The target was the YwpF-like protein from Bacillaceae.

Target sequence: MKTFKLVSLALIEENKNRPIPLIDGLIINKELDEQWLVEAYVPKDNLVLFENLVNSEELIPIQTIISKPTNDPATFHARVKHISVMEEHISVLFDAQLFRRNNSFHVDLLSSLVGEGLAGDELLSQFITRSKDDTTKPQTAKS

Starting nanobody sequence: EVQLVESGGGVVQPGGSLRLSCVASRIDVSLRHMAWYRQTPGNQRDWLATIFFADRKKYADSVKGRFTVSRDNAKNTVYLQMNSLRPEDTALYYCRDDFSDYWGQGTLVTVSS

Modelled complex:
Amino acid sequence: MKTFKLVSLALIEENKNRPIPLIDGLIINKELDEQWLVEAYVPKDNLVLFENLVNSEELIPIQTIISKPTNDPATFHARVKHISVMEEHISVLFDAQLFRRNNSFHVDLLSSLVGEGLAGDELLSQFITRSKDDTTKPQTAKS
Amino acid sequence: EVQLVESGGGVVQPGGSLRLSCVASRIDVSLRHMAWYRQTPGNQRDWLATIFFADRKKYADSVKGRFTVSRDNAKNTVYLQMNSLRPEDTALYYCRDDFSDYWGQGTLVTVSS
Repeated sequence: MKTFKLVSLALIEENKNRPIPLIDGLIINKELDEQWLVEAYVPKDNLVLFENLVNSEELIPIQTIISKPTNDPATFHARVKHISVMEEHISVLFDAQLFRRNNSFHVDLLSSLVGEGLAGDELLSQFITRSKDDTTKPQTAKS
Repeated sequence: EVQLVESGGGVVQPGGSLRLSCVASRIDVSLRHMAWYRQTPGNQRDWLATIFFADRKKYADSVKGRFTVSRDNAKNTVYLQMNSLRPEDTALYYCRDDFSDYWGQGTLVTVSS
């Protein structure tokens, strides 16, 4: 079991990410393939939001920054497993699987942009932009 | 069935110390959020401390700096070290597995001269 600092947390919604006011947090690799736990220590006024998620057992996409603020975001498919209630804070525990894009997506995207006639800096800019847009949304299929 | 058995309560003078123990069975305390609560007659149980994964710890303001939660995974036991005890710490103290609704029977701490 390996542990890492959870630096930031957001719930991914259709229109935008919902940032969660994270006071403290931990990410735990269970050392099983793609199985993780995410612990988020947040203000208690978030209790209703997370109670609704634990009751629905809904699998939701979350975006995290792990270890250092400068690291690239990592996206997980997560379900709220448990809520621990304290005085003015709660700890929200997620069961999570790391969300990974397969190599064919990036090859297909690059091929499409080249096919549109993009090259050089414009190709790179559009590839980066469209790759980032897609990484903020969960993959619907896991391979 | 999960069982949590608290011990270590007793009578102590103000300024004294006690260590409470909570022995668990049928759960692994290293895989749980384990918490301590206390209760006075006619009141709800008050949260005191929780130990999370990787031994991360959170405390209620009323006990911060005086109480320390810890665990010994080999003994499947959670501890509450209570220092600088005050008369208002007099209560029935409970151990809880936050992942479930299981509570211990409690251990009584009385702080009086």

All structures and outcomes described here were computed, and none was tested experimentally.

The first mutant combined F53W in the binder's CDR2 with F99Q in CDR3 and was predicted to impair binding severely. In the starting design, F53 had rested against target I28, L37 and L93, and F99 against target H82 and L93. The mutant could not be placed reliably, so crowding by tryptophan and loss of nonpolar packing by glutamine remained only possible explanations. The starting design was kept.

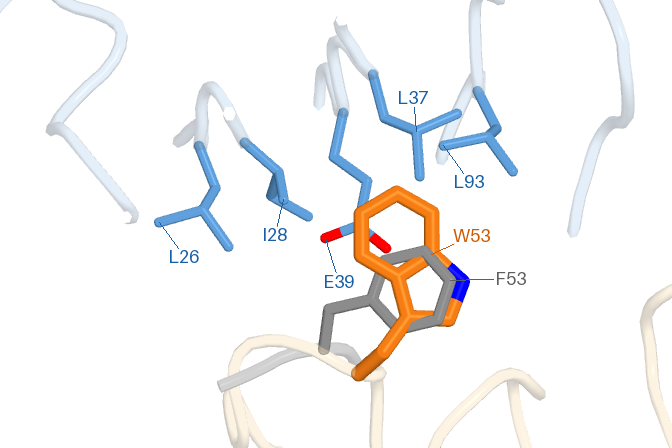
F53W overlaid on the earlier design's pose near target I28, L37 and L93, with the old side chain in gray, the new one in orange and target residues in blue. Throughout, dashed lines are the polar contacts of just the one model drawn; only those that persist from model to model count as bonds in the text.

The CDR2 mutations F52L and F53L were predicted to improve binding. F52 had touched target E39, M86 and S91, of which L52 kept only S91. L53 retained target I28 and exchanged L37 and L93 for E39, while binder H33 gained packing against target S84. Smaller side chains may have let the neighboring CDR1 settle closer. Both mutations were carried forward.

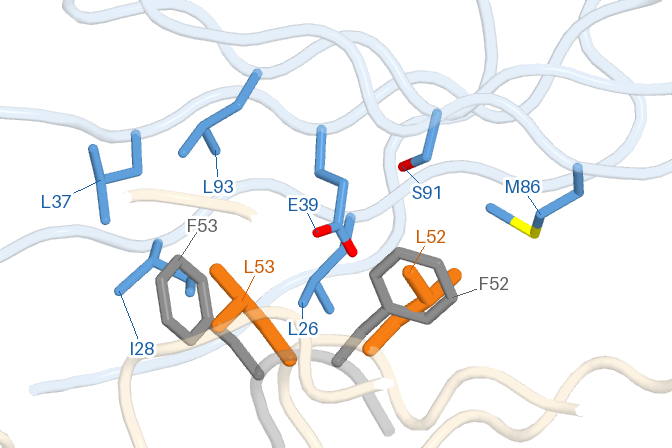
F52L and F53L with target I28, L37, E39, M86, S91 and L93.

Pairing H33D in CDR1 with the reversion L52F was predicted to diminish binding greatly. H33 had hydrogen-bonded to target E39 and S84, and L52 had contacted target S91, but the mutant had no dependable binding arrangement. Aspartate probably disrupted those bonds and put a negative charge beside E39, although the reversion may also have contributed. Neither mutation was kept.

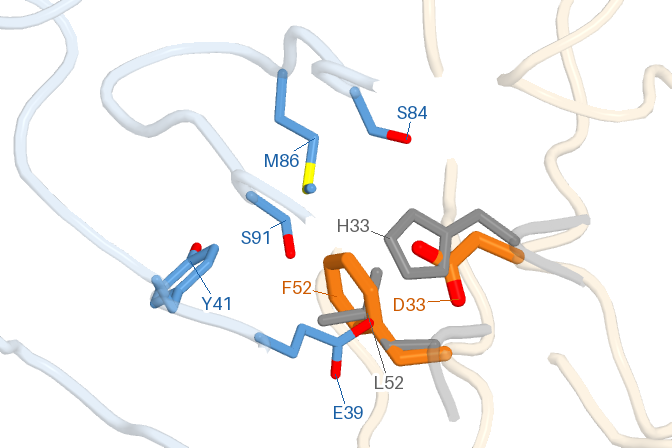
H33D and L52F overlaid on the earlier design's pose near target E39, S84 and S91.

With A54I and D101G, predicted binding was essentially unchanged. In CDR2, isoleucine preserved alanine's contact with target L26 and also reached T3, but binder L53 stopped packing against target E39, perhaps offsetting the gain. CDR3 position 101 made no consistent contact as either residue. The best design so far was retained.

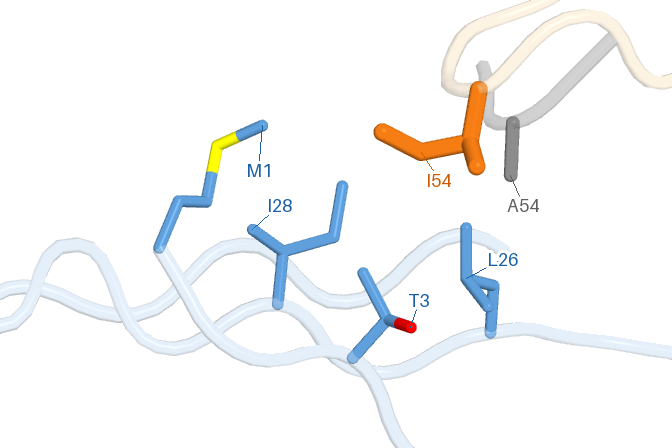
A54I with target M1, T3, L26 and I28.

The modelled interface deteriorated sharply with the CDR3 mutations D98E and F99V. The longer E98 kept the backbone hydrogen bond to target H82 but lost aspartate's bond and packing with S84. V99 kept phenylalanine's contact with target H82 but not L93. Binder K58 also lost its salt bridge to target D24, and added packing by binder H33, L52 and L53 apparently did not compensate. The mutant was discarded.

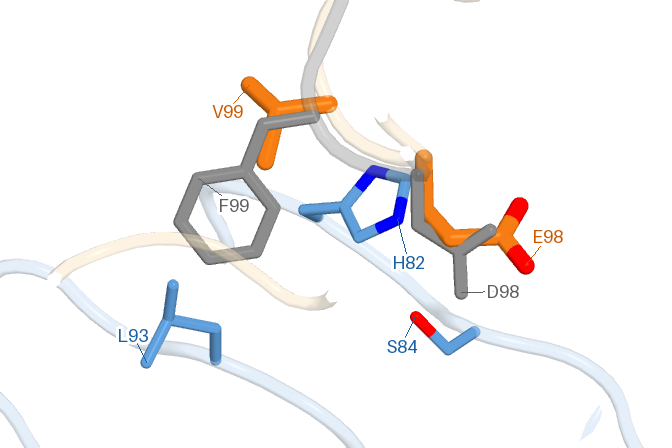
D98E and F99V with target H82, S84 and L93.

At the same positions, D98T and F99L were predicted to impair binding. Threonine still hydrogen-bonded to target S84, but the backbone bond to H82 disappeared, and leucine touched H82 without reaching L93. The salt bridge from binder K58 to target D24 was again absent. Looser anchoring of CDR3 was a plausible cause, and the pair was dropped.

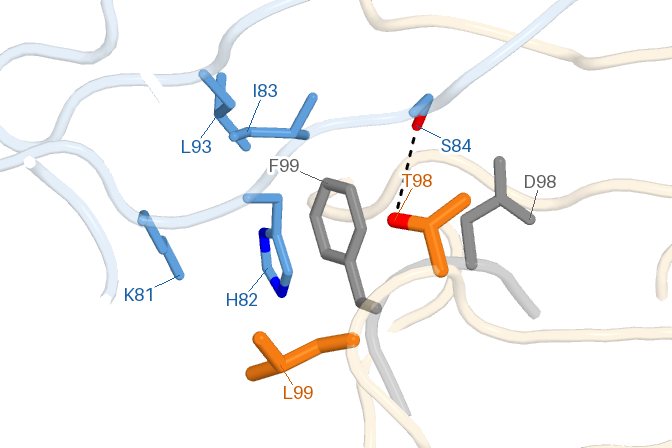
D98T and F99L with target H82, S84 and L93.

A mutant carrying K58G in CDR2 and F99V in CDR3 was predicted to boost binding. Glycine gave up lysine's salt bridge to target D24 and packing against Y41, and only grazed M86. V99 lay against target K81 and H82 instead of H82 and L93. Elsewhere, binder L31 gained target I28 and L37, and binder H33 gained H82, while framework W47 lost target M86 and E87, and binder L53 lost I28. This suggested a shift of contact toward CDR1, though neither mutation could be credited alone. The mutant became the best design so far.

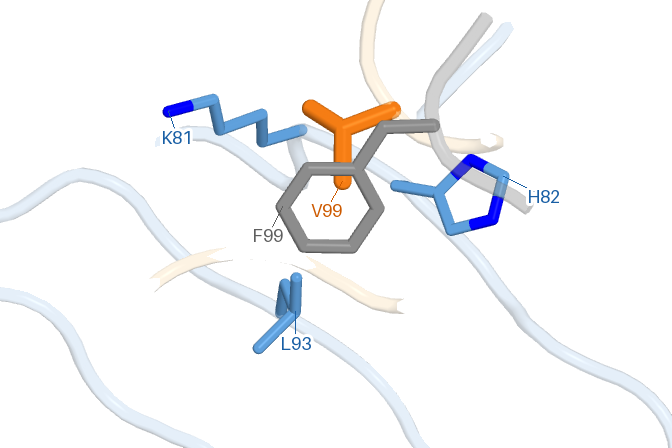
F99V with target K81, H82 and L93.

L31M and V99N together were predicted to diminish binding markedly. In CDR1, methionine kept leucine's contacts with target M1 and L37 but lost I28. Asparagine only brushed target H82 and L93, whereas valine had packed against K81 and H82. These modest losses did not readily explain so large an effect. L31 and V99 stayed.

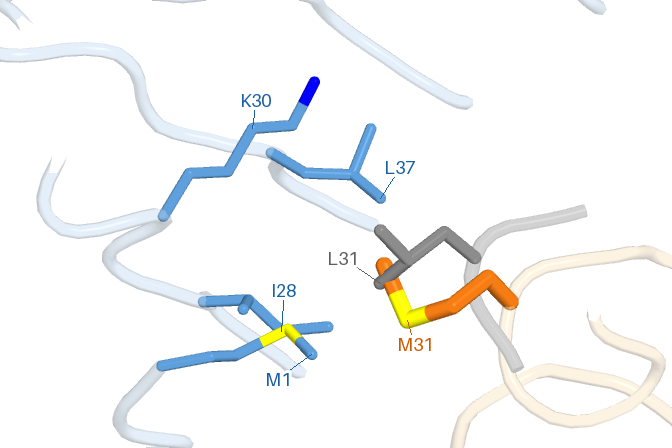
L31M with target M1, I28, K30 and L37.

With L52N and D55G in CDR2, the modelled interface improved. Leucine had packed against target Y41, M86 and S91; asparagine kept the latter two contacts and hydrogen-bonded to E39 and S91. Its amide appeared well suited to this partly polar patch. Binder Y59 gained a backbone hydrogen bond to target E87, and binder K64 and R56 gained packing against target E87 and D24, respectively. Position 55 had no stable contact before or after, but an effect on loop shape or charge could not be excluded. Both mutations were adopted.

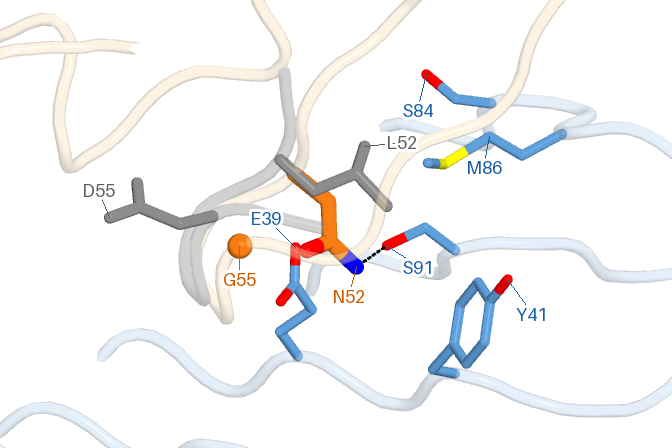
L52N and D55G with target E39, Y41, M86 and S91.

The reversion N52L, combined with G58Y, was predicted to impair binding strongly. Tyrosine packed against target Y41 and M86, where glycine had made little contact, but leucine could not supply asparagine's hydrogen bonds to E39 and S91. Binder Y59 also lost its bond to target E87, and K64 its packing there. The aromatic ring seemed not to make up for these losses, and the mutant was set aside.

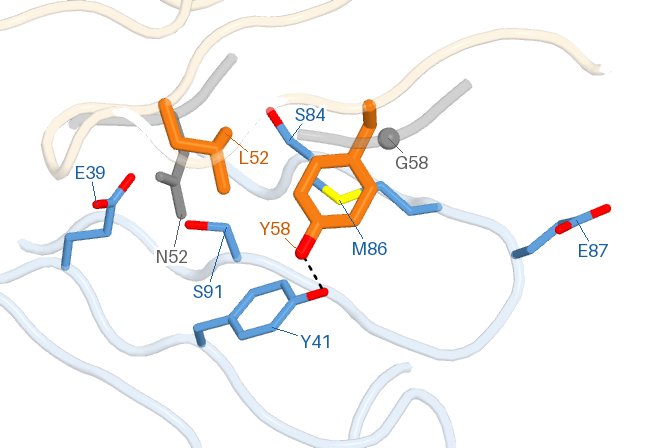
N52L and G58Y with target E39, Y41, M86, E87 and S91.

When N52L was instead paired with D98E, the modelled interface deteriorated. E98 packed against target H82, which D98 by now only skimmed. However, the bonds from position 52 to target E39 and S91 vanished again, as did the same Y59 and K64 contacts with target E87. The recurrence supported a role for asparagine in positioning CDR2. The best design so far was unchanged.

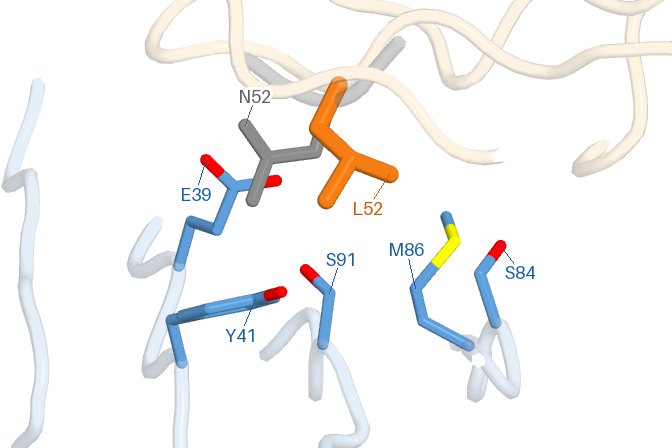
N52L with target E39, Y41, M86 and S91.

L53D with D98T was predicted to diminish binding drastically. L53 had sat against target L37, E39 and L93, with a backbone hydrogen bond to E39, whereas D98 had made only marginal contact. No reliable placement emerged for the mutant. A carboxylate between nonpolar residues and a glutamate was the likelier cause, although the mutations were not separated. Both were rejected.

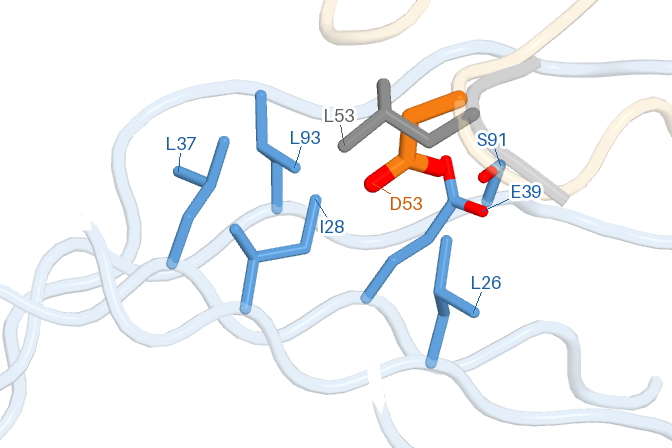
L53D overlaid on the earlier design's pose near target L37, E39 and L93.

Y59H and V99D left predicted binding about the same. In CDR2, histidine preserved the hydrogen bond to target E87, consistent with a bond made by the backbone. Aspartate kept valine's contact with target H82 but lost K81 and L93, while binder H33 picked up L93. Neither mutation was carried forward.

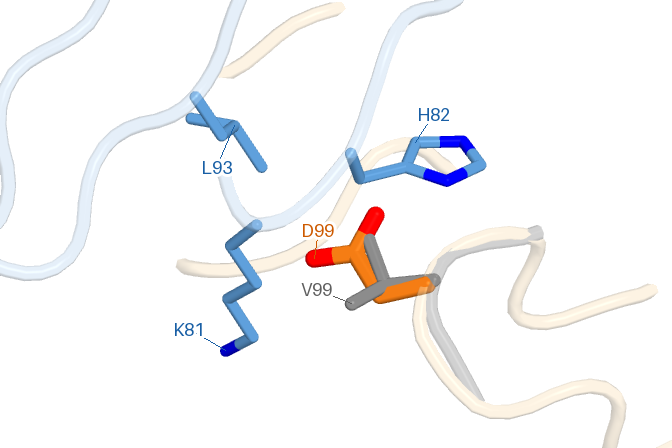
V99D with target K81, H82 and L93.

For D28Y with V99G, the modelled interface held roughly steady. D28 in CDR1 had scarcely reached target M1, and tyrosine found no lasting partner. Glycine gave up valine's packing against target K81, H82 and L93, leaving a faint contact with H82, which suggested that this packing mattered little in this design. The mutations were not retained.

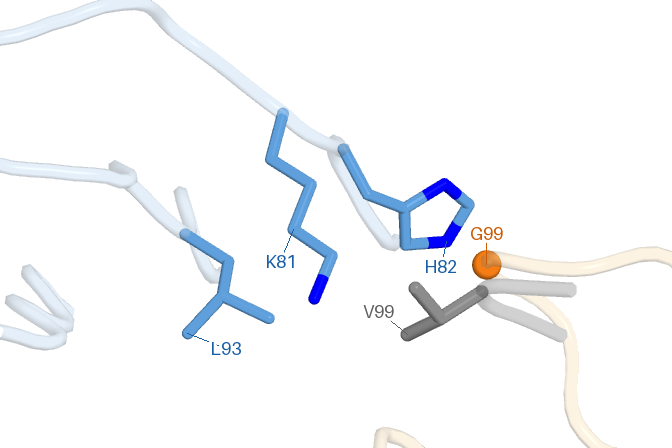
V99G with target K81, H82 and L93.

K57S in CDR2 and D98Q in CDR3 made no appreciable difference to predicted binding. Before and after, position 57 lay at the edge of contact with target Y41, M86 and E87, as did position 98 with target H82 and S84. Their peripheral placement probably explained the tolerance. The best design so far stood.

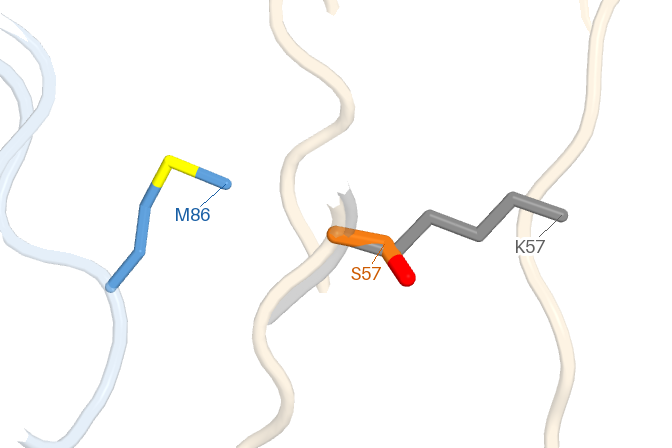
K57S with target M86.

The best design overall was the one obtained with L52N and D55G, which differed from the start by F52N, F53L, D55G, K58G and F99V. Together these mutations were predicted to improve binding greatly, and the interface was modelled with confidence.

Final nanobody sequence: EVQLVESGGGVVQPGGSLRLSCVASRIDVSLRHMAWYRQTPGNQRDWLATINLAGRKGYADSVKGRFTVSRDNAKNTVYLQMNSLRPEDTALYYCRDDVSDYWGQGTLVTVSS

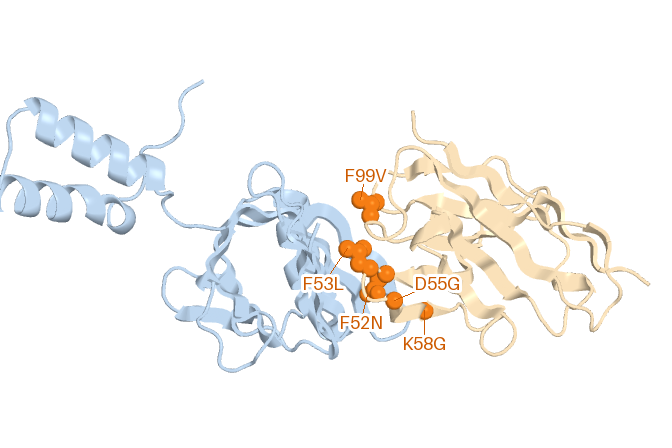
The final complex, with the target in pale blue, the binder in pale orange and side chains that differ from the start as orange spheres.

Against this target, the predictions favored a polar center bordered by aliphatic packing. Binder H33 and N52 hydrogen-bonded to target E39 and S91, with H33 also bonding to S84. Beside them, binder L31 covered target M1 and L37, and binder L53 covered L37 and L93. The backbones of binder positions 53 and 54 bonded to target E39, and that of position 59 to E87, while binder R56 and K64 formed salt bridges with target D24 and E87. Glycine at 58 was part of the favored combination, and positions 28, 57, 59, 98 and 99 accepted some substitutions in the final design.

The predictions disfavored aspartate at 33 or 53 near target E39, a return to leucine at 52, tryptophan at 53, tyrosine at 58, glutamate or threonine at 98, and methionine at 31 with asparagine at 99. Because every mutant carried two mutations, these preferences at individual positions remained inferences.